# Fitting an antibody to the PksJ carrier domain

This site mixes exposed nonpolar side chains with glutamates, so a binder has to cover greasy surface without stranding carboxylates away from water or a polar partner. The target is a carrier domain of the polyketide synthase PksJ from Bacillus subtilis, and the binder is an antibody Fv. All structures and binding changes here are computed, not measured.

Target sequence: SSLEASLSNMVSAILKVNSEDIDVNTELSEYGFDSVTFTVFTNKINEEFQLELTPTIFFEYGSLHSLAEYLTVEH

Starting design: VH: EVQLVQSGAEVKKPGASVKVSCKASGYTFRAHMIHWVRQAPGQGLEWIGGILPLNGKTYYRRKFQGRVTMTADTSTSTVYMELSSLRSEDTAVYYCARRPDIEERPGIPFAYWGQGTLVTVSS VL: DVQVTQSPSSLSASVGDRVTITCRSSQSLLFGLDLNLLSWYLHKPGKAPQLLIYDASNRESGVPDRFSGSGSGTDFTLTISSLQPEDFATYYCLQYRTYPLTFGQGTKVEIK

The predicted pose of the binder on its target:
């Protein structure tokens, strides 16, 4: 989806990898995300979509696919 | 309003299984994790695991791995927790719980609670 | 697993007393720069637990001002500034920094 594509582009910028190499179903922690990079990612999401999320969302929505579904359902 | 309504009390023999239900209402069921917490008599609170109905992802505490199965039925907005190979130490009140609605604080696990289900395991 | 240990295990107090309960974690509960992933609950027999404090210091909606939380990293405190009759209960901290989620062993607050 275009939402998953936008999220993948943000992760690509944070991890400095090609967005095509990001599997939307893989847990972000498997790509080496930690609490700092989750915070950075959350800040980018909030800026782009005008939201006020905290980075603890990744305890429930740990892959780009699950995060995209959550954002679609709730926002 | 968010409500979590659990199935009634159960009496089981050692070696049997129990399946406790938690019916949710008042929110978008599939979008929020449901967690399970128990309290055995004279003991503290113990987290068992949780499930996100959106994708069926589960997290189980290691001591329950292999004995616990959590499932979600989106058509009835109901989560189930099944515990097998029951022992007397599994006697407890079992609660389902959900995080608060505070948008900026998703992932805070236990603002809404079911009423509790007493499971008694005795010979 | 992250262990959280409460102190004291029980205490006796009178209405109007200031009560302090501590929770110590075996690992830092800091997430990112400023989030401390610890919550406090009140639990009475026959009732579901009640969330009091989240993210170490934030009071849940509807929780009276007499409840406050503080601390960071590994050391956390719940304070009840003036104990009321309805506050006699068992209190639990919960760390949610990492799975598995783990509760403290509880602190029973009894009437003196």
């Amino acid at each position: 989806s275009s939402l998953e594509a936008s999220l993948s582009n943000m992760v690509s910028a944070i991890l400095k990898v090609n967005s095509e190499d990001i599997d939307v179903n893989t847990e972000l922690s498997e790509y080496g995300f930690d609490s700092v990079t989750f915070t950075v990612f959350t800040n980018k999401i909030n800026e782009e979509f005008q939201l006020e999320l905290t980075p603890t969302i990744f305890f429930e929505y740990g892959s780009l696919h699950s995060l995209a579904e959550y954002l679609t359902v709730e926002h | 309003e968010v409500q979590l309504v659990q199935s009634g009390a159960e009496v089981k023999k050692p070696g049997a299984s129990v399946k406790v239900s938690c019916k949710a209402s008042g929110y978008t069921f599939r979008a929020h994790m449901i967690h399970w917490v128990r309290q055995a008599p004279g003991q503290g609170l113990e987290w068992i695991g949780g499930i996100l109905p959106l994708n069926g992802k589960t997290y189980y505490r290691r001591k329950f791995q292999g004995r616990v199965t959590m499932t979600a039925d989106t058509s009835t907005s109901t989560v189930y927790m099944e515990l097998s190979s029951l022992r007397s130490e599994d006697t407890a009140v079992y609660y389902c719980a959900r995080r608060p609605d505070i948008e900026e604080r998703p992932g805070i696990p236990f603002a809404y609670w079911g009423q509790g289900t007493l499971v008694t395991v005795s010979s | 697993d992250v262990q959280v240990t409460q102190s004291p295990s029980s205490l006796s107090a009178s209405v109007g007393d200031r009560v302090t309960i501590t929770c110590r974690s075996s690992q830092s509960l800091l997430f990112g720069l400023d989030l401390n992933l610890l919550s406090w609950y009140l639990h009475k027999p026959g009732k579901a637990p009640q969330l009091l404090i989240y993210d170490a210091s934030n009071r849940e909606s509807g929780v009276p001002d007499r409840f406050s939380g503080s601390g960071s990293g590994t050391d956390f405190t719940l304070t009840i500034s003036s104990l009321q009759p309805e506050d006699f209960a068992t209190y639990y901290c919960l760390q949610y920094r990492t799975y598995p989620l783990t509760f403290g062993q509880g602190t029973k607050v009894e009437i003196k």

Binder residues carry HC (heavy chain) or LC (light chain), and unprefixed residues belong to the target. Numbering is sequential along each chain.

At the start, HC R99 forms a salt bridge with E60 and a hydrogen bond with Y61. The rest of CDR-H3 runs past T54 and I57, while CDR-L1 covers F38, P55 and F59.

## Trial 1: HC R99K + LC F31I

With HC R99K + LC F31I, predicted affinity falls sharply. Lysine keeps the charge that HC R99 offers E60 but has less scope for bonding to Y61 as well. Isoleucine removes the ring that LC F31 lays against S35, F38, P55 and F59. Either change could matter, and the variant has no reliable pose to separate them.

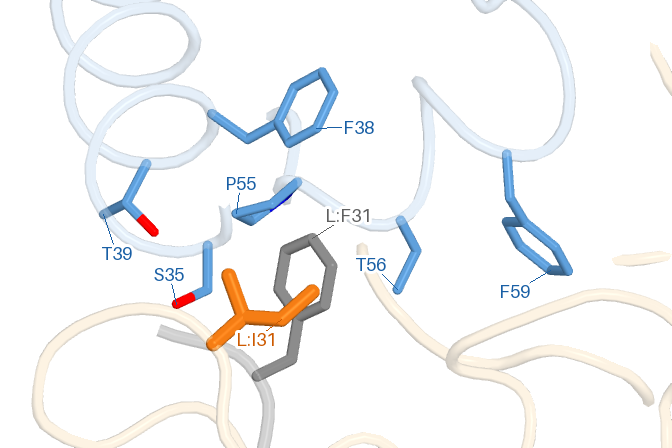
LC F31I near S35, F38, P55 and F59, with the old side chain gray, the new one orange and target residues blue. Dashes in these pictures mark polar contacts in a single prediction; only those that persist from model to model count as bonds in the text.

## Trial 2: HC M33K + HC P106V

The predicted outcome of HC M33K + HC P106V is a loss of binding. HC M33, in CDR-H1, rests against E60 and bonds to it through the backbone, while HC P106 touches I57. The new contacts are uncertain, but offering E60 a positive charge is evidently not enough in this pairing.

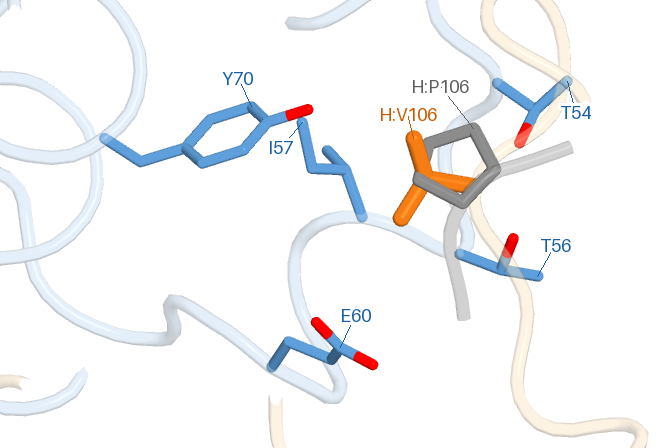
HC P106V with target T54, T56, I57, E60 and Y70.

## Trial 3: HC Y59R + LC G32N + LC Y96F

On this prediction, HC Y59R + LC G32N + LC Y96F would make binding much weaker. Both tyrosines only graze F59, whereas the LC G32 backbone bonds to S35. Glycine may allow a loop shape that asparagine resists, though without a dependable pose the cause stays open.

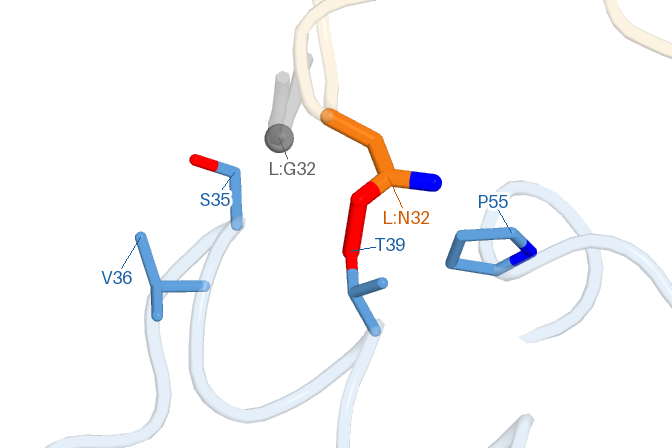
LC G32N with target S35, V36, T39 and P55.

## Trial 4: HC A31L + HC E104V

For the HC A31L + HC E104V variant, modelled binding strength shrinks greatly. Leucine adds bulk where HC A31 makes a backbone bond to Y61. Valine removes a negative charge close to E52, which looks helpful, but its branching may disturb the backbone bond from HC E104 to T54. No trustworthy pose emerges to test that idea.

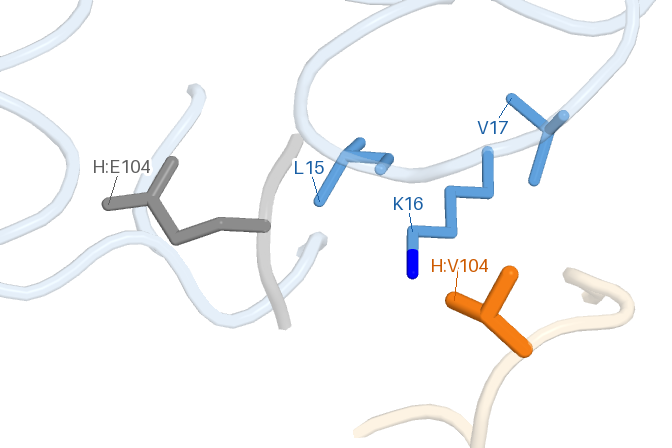
HC E104V with target L15, K16 and V17, the old binder laid onto the new pose.

## Trial 5: HC L54Y + HC R105L

With HC L54Y + HC R105L, computed affinity drops steeply. HC L54 lies against E69 and HC R105 against T54. A larger ring and the loss of a positive charge could each suit this acidic surface poorly, but the variant's placement is unresolved. The starting design remains the running best.

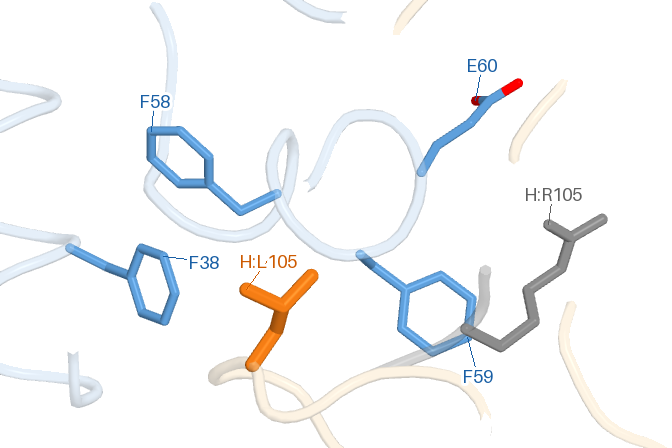
HC R105L with target F38, F58, F59 and E60, the old binder laid onto the new pose.

## Trial 6: HC A31V + HC N55D + HC G56D

The outcome of HC A31V + HC N55D + HC G56D is a predicted gain in binding. HC V31 keeps the backbone bond to Y61 and now reaches V73 on a target helix. In CDR-H2, HC D55 only brushes S63 and S66, and HC D56 has no lasting contact. The added nonpolar packing is the most visible explanation, although no edit is isolated. All three enter the running best.

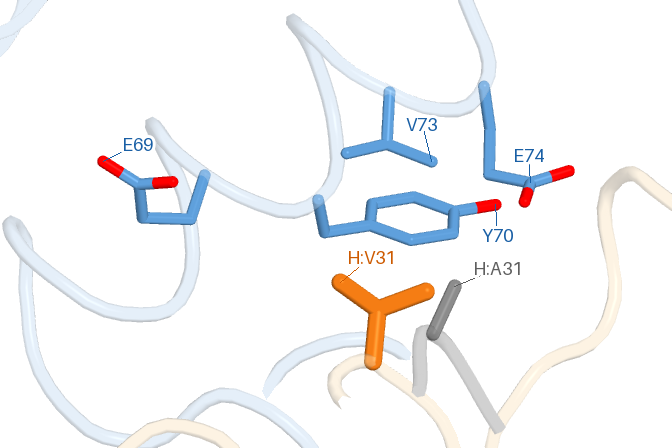
HC A31V with target E69, Y70, V73 and E74.

## Trial 7: HC V31L + HC P106S

On this prediction, HC V31L + HC P106S would probably make binding weaker. Leucine extends its packing to E69 and Y70, while serine gives up proline's contacts with Y61 and Y70 and adds a backbone bond to T54. Elsewhere, HC T28 leaves V73, and both HC L52 and HC R99 lose Y61. Those losses may outweigh the local gains.

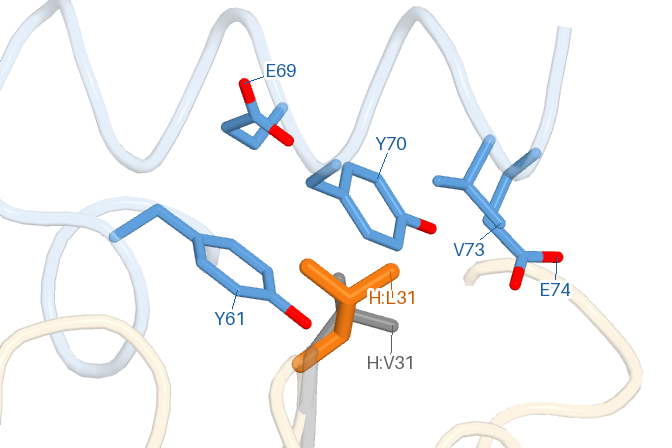
HC V31L with target Y61, E69, Y70 and V73.

## Trial 8: HC V31Y + HC L52M

For the HC V31Y + HC L52M variant, expected binding strength shrinks. Tyrosine adds contact with Y70, and methionine reaches E60 as well as Y61. However, HC T28 again leaves V73, HC M33 loses its backbone bond to E60, and HC D55 and HC E103 approach target glutamates. A large residue at HC 31 may displace its neighbors.

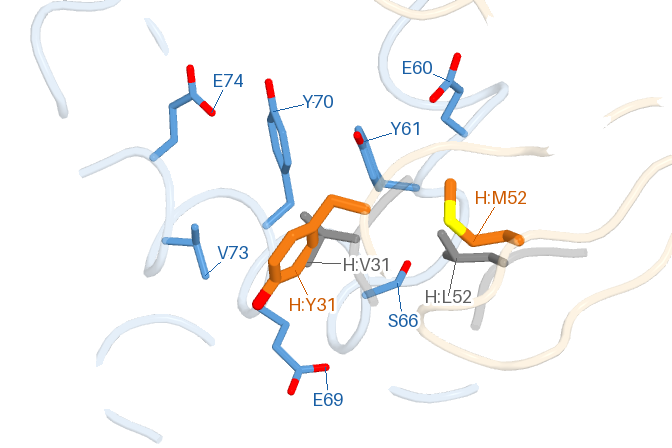
HC V31Y + HC L52M with target E60, Y61, Y70 and V73.

## Trial 9: HC M33Y + HC E104I

With HC M33Y + HC E104I, predicted affinity falls a long way. A rigid ring replaces the flexible methionine beside E60. Isoleucine replaces a glutamate that lies along E52 and L53 and pairs its backbone with that of T54. Crowding at either place is plausible, but the new arrangement is too uncertain to tell.

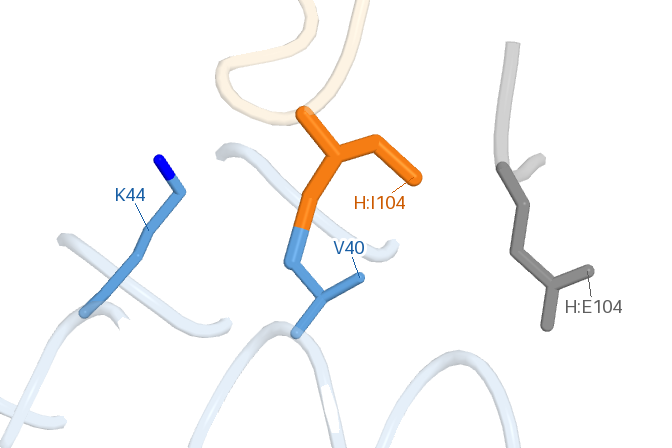
HC E104I with target V40 and K44, the old binder laid onto the new pose.

## Trial 10: HC E103V + HC E104L

The computed outcome of HC E103V + HC E104L is a large loss of binding. These CDR-H3 glutamates make backbone bonds to Y70 and T54 respectively, and making both nonpolar leaves no settled pose. Every nonpolar replacement of HC E104 so far accompanies a large loss, suggesting a need for polarity there, though each comes with another edit.

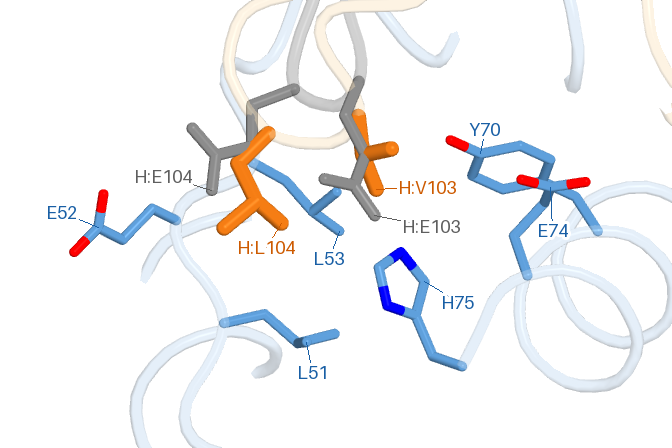
HC E103V + HC E104L with target L51, E52, L53, Y70 and H75.

## Trial 11: HC R99K + HC P106M + LC G32H

On this prediction, HC R99K + HC P106M + LC G32H would make binding far weaker. The edits shorten the side chain linking E60 and Y61, replace the proline against I57, Y61 and Y70 with a longer chain, and put a ring beside S35 and T39. With no credible pose, the contacts cannot assign the loss.

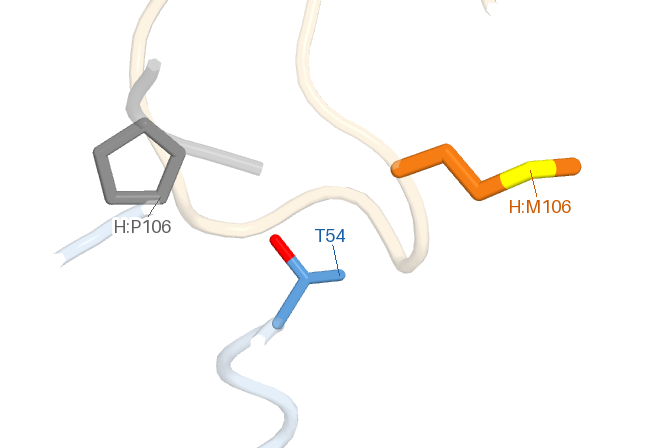
HC P106M with target T54, the old binder laid onto the new pose.

## Trial 12: HC M33R + HC D55N

For the HC M33R + HC D55N variant, modelled binding strength declines. HC R33 forms a salt bridge with E60, but HC R99 loses its own, along with its bond to Y61. The arginines appear to compete for the carboxylate. HC N55 stays marginal near S66, and a new salt bridge from HC K57 to E27 does not rescue the design.

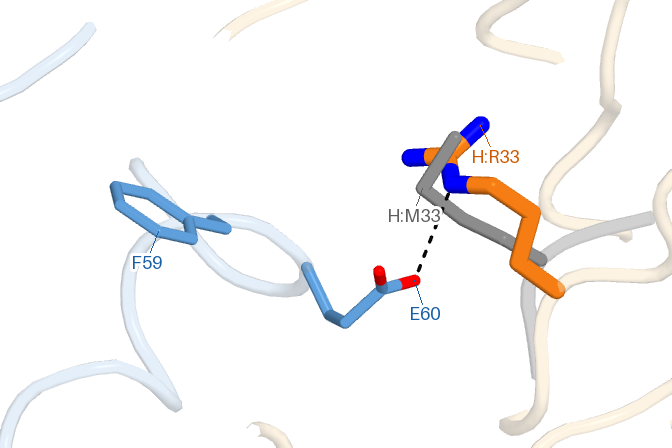
HC M33R with target F59 and E60.

## Trial 13: HC P106S + LC D34G

With HC P106S + LC D34G, predicted affinity rises. Serine gives up proline's packing and shifts the backbone bond from T56 to T54, as HC E104 and HC R105 release T54. HC E103 gains contact with L53, and HC R99 settles against E60.

LC 34 has no stable contact before or after, but removing its charge may ease repulsion from the acidic target. The same serine accompanies a probable loss in trial 7, so its partner edit seems to matter. Both edits carry forward.

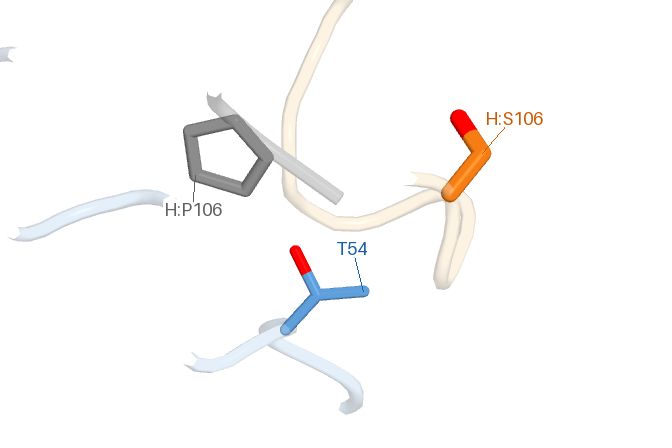
HC P106S with target T54, the old binder laid onto the new pose.

## Trial 14: HC M33S + HC I102P

The expected outcome of HC M33S + HC I102P is a loss of binding. Serine adds a hydrogen bond to E60. Proline, where isoleucine had no firm contact, meets I57 and Y70 and makes a backbone bond with T54. Against this, HC R99 stops packing against E60 and LC Y99 loses its bond to the F59 backbone. Methionine's bulk may support that part of the interface.

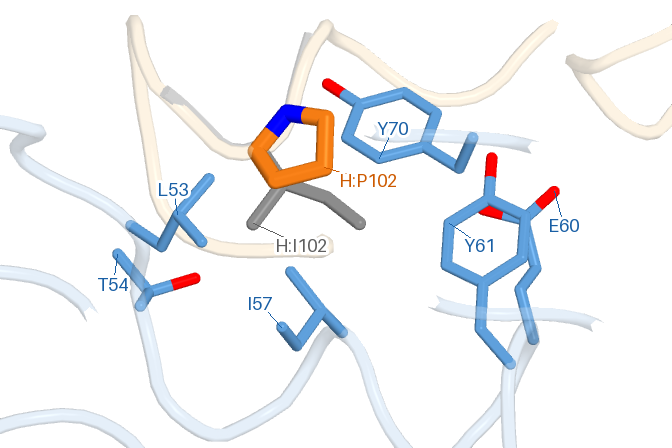
HC I102P with target T54, I57, Y61 and Y70.

## Trial 15: HC M33S + HC E103L

On this prediction, HC M33S + HC E103L would make binding weaker. Leucine keeps L53 and exchanges a hydrogen bond to H75 for packing against Y70 and H75. Serine bonds to E60 but lacks methionine's packing and backbone bond. HC R99 and LC Y99 lose the same contacts as in trial 14, which points toward the shared serine.

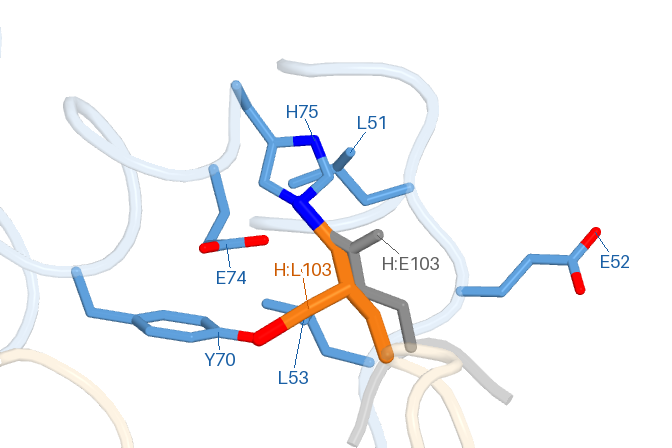
HC E103L with target L51, L53, Y70 and H75.

## Trial 16: HC I102P + HC E103L

For the HC I102P + HC E103L variant, predicted binding strength grows slightly. HC P102 gains I57 and Y70. HC L103 drops the bond to H75, nestles among L51, L53, Y70 and E74, and bonds to Y70 through its backbone. Nonpolar side chains plausibly suit this largely hydrophobic patch.

HC H32 gains a bond to E74 and HC D101 to Y70, although that aspartate's closeness to E74 may limit the benefit. The result further implicates HC M33S in the previous two trials. Both edits join the running best.

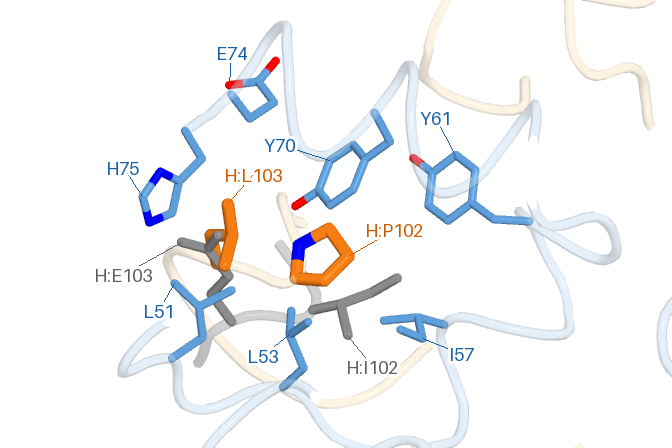
HC I102P + HC E103L with target L51, L53, I57, Y70 and E74.

## Trial 17: HC A111I + LC T98N

With HC A111I + LC T98N, computed affinity rises. Neither position, in CDR-H3 and CDR-L3 respectively, holds a steady target contact before or after. HC S106 gains packing against L53 and hydrogen bonds to T54, while HC R99 loses its salt bridge with E60. An indirect adjustment of the loops is possible, but the contacts do not establish the cause. Both edits are kept.

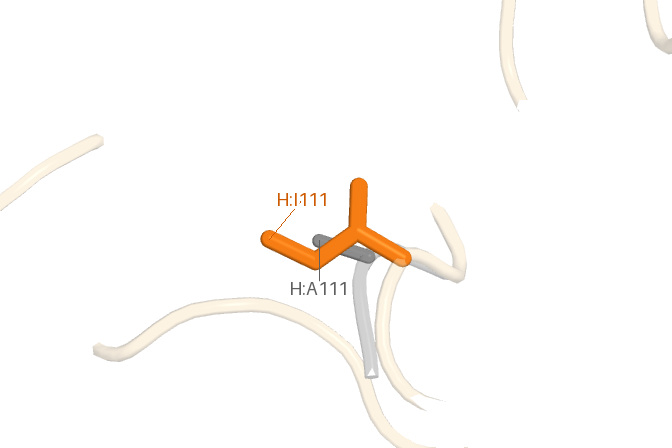
HC A111I, with no target residue near enough to be drawn.

## The overall best design

The design from trial 17 is the best overall, with a confidently modelled interface and much stronger predicted binding than the start. It carries HC A31V + HC N55D + HC G56D + HC I102P + HC E103L + HC P106S + HC A111I + LC D34G + LC T98N.

Final design: VH: EVQLVQSGAEVKKPGASVKVSCKASGYTFRVHMIHWVRQAPGQGLEWIGGILPLDDKTYYRRKFQGRVTMTADTSTSTVYMELSSLRSEDTAVYYCARRPDPLERSGIPFIYWGQGTLVTVSS VL: DVQVTQSPSSLSASVGDRVTITCRSSQSLLFGLGLNLLSWYLHKPGKAPQLLIYDASNRESGVPDRFSGSGSGTDFTLTISSLQPEDFATYYCLQYRNYPLTFGQGTKVEIK

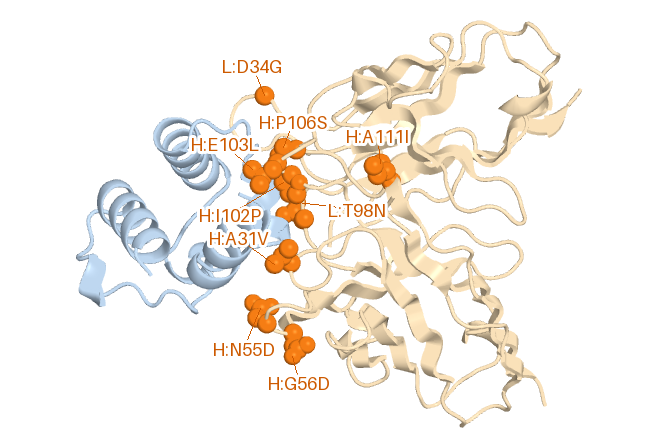
The final complex, target pale blue and binder pale orange, with side chains that differ from the start as orange spheres.

## What this target wants from a binder

The predictions favor moderately sized nonpolar side chains around Y70: valine at HC 31 reaching V73, proline at HC 102 against I57, and leucine at HC 103 against L51 and L53. The loop residue T54 appears to suit a small hydrogen-bonding partner, serine at HC 106. Across F38, P55 and F59, the best design retains the aromatic and aliphatic cover of LC F31, LC L35, LC L37 and LC Y99.

Beside E60, the predictions favor methionine at HC 33, since lysine, arginine, tyrosine and serine all appear in poorer variants. They also favor keeping HC R99, although its salt bridge is absent from the best design.

Because edits always come in groups, each preference is an inference. On that footing, the predictions argue against residues larger than valine at HC 31, nonpolar replacements for HC E104, and added bulk at LC G32. Above all, they favor new contacts that leave the neighboring fit around F59, Y61 and V73 largely intact.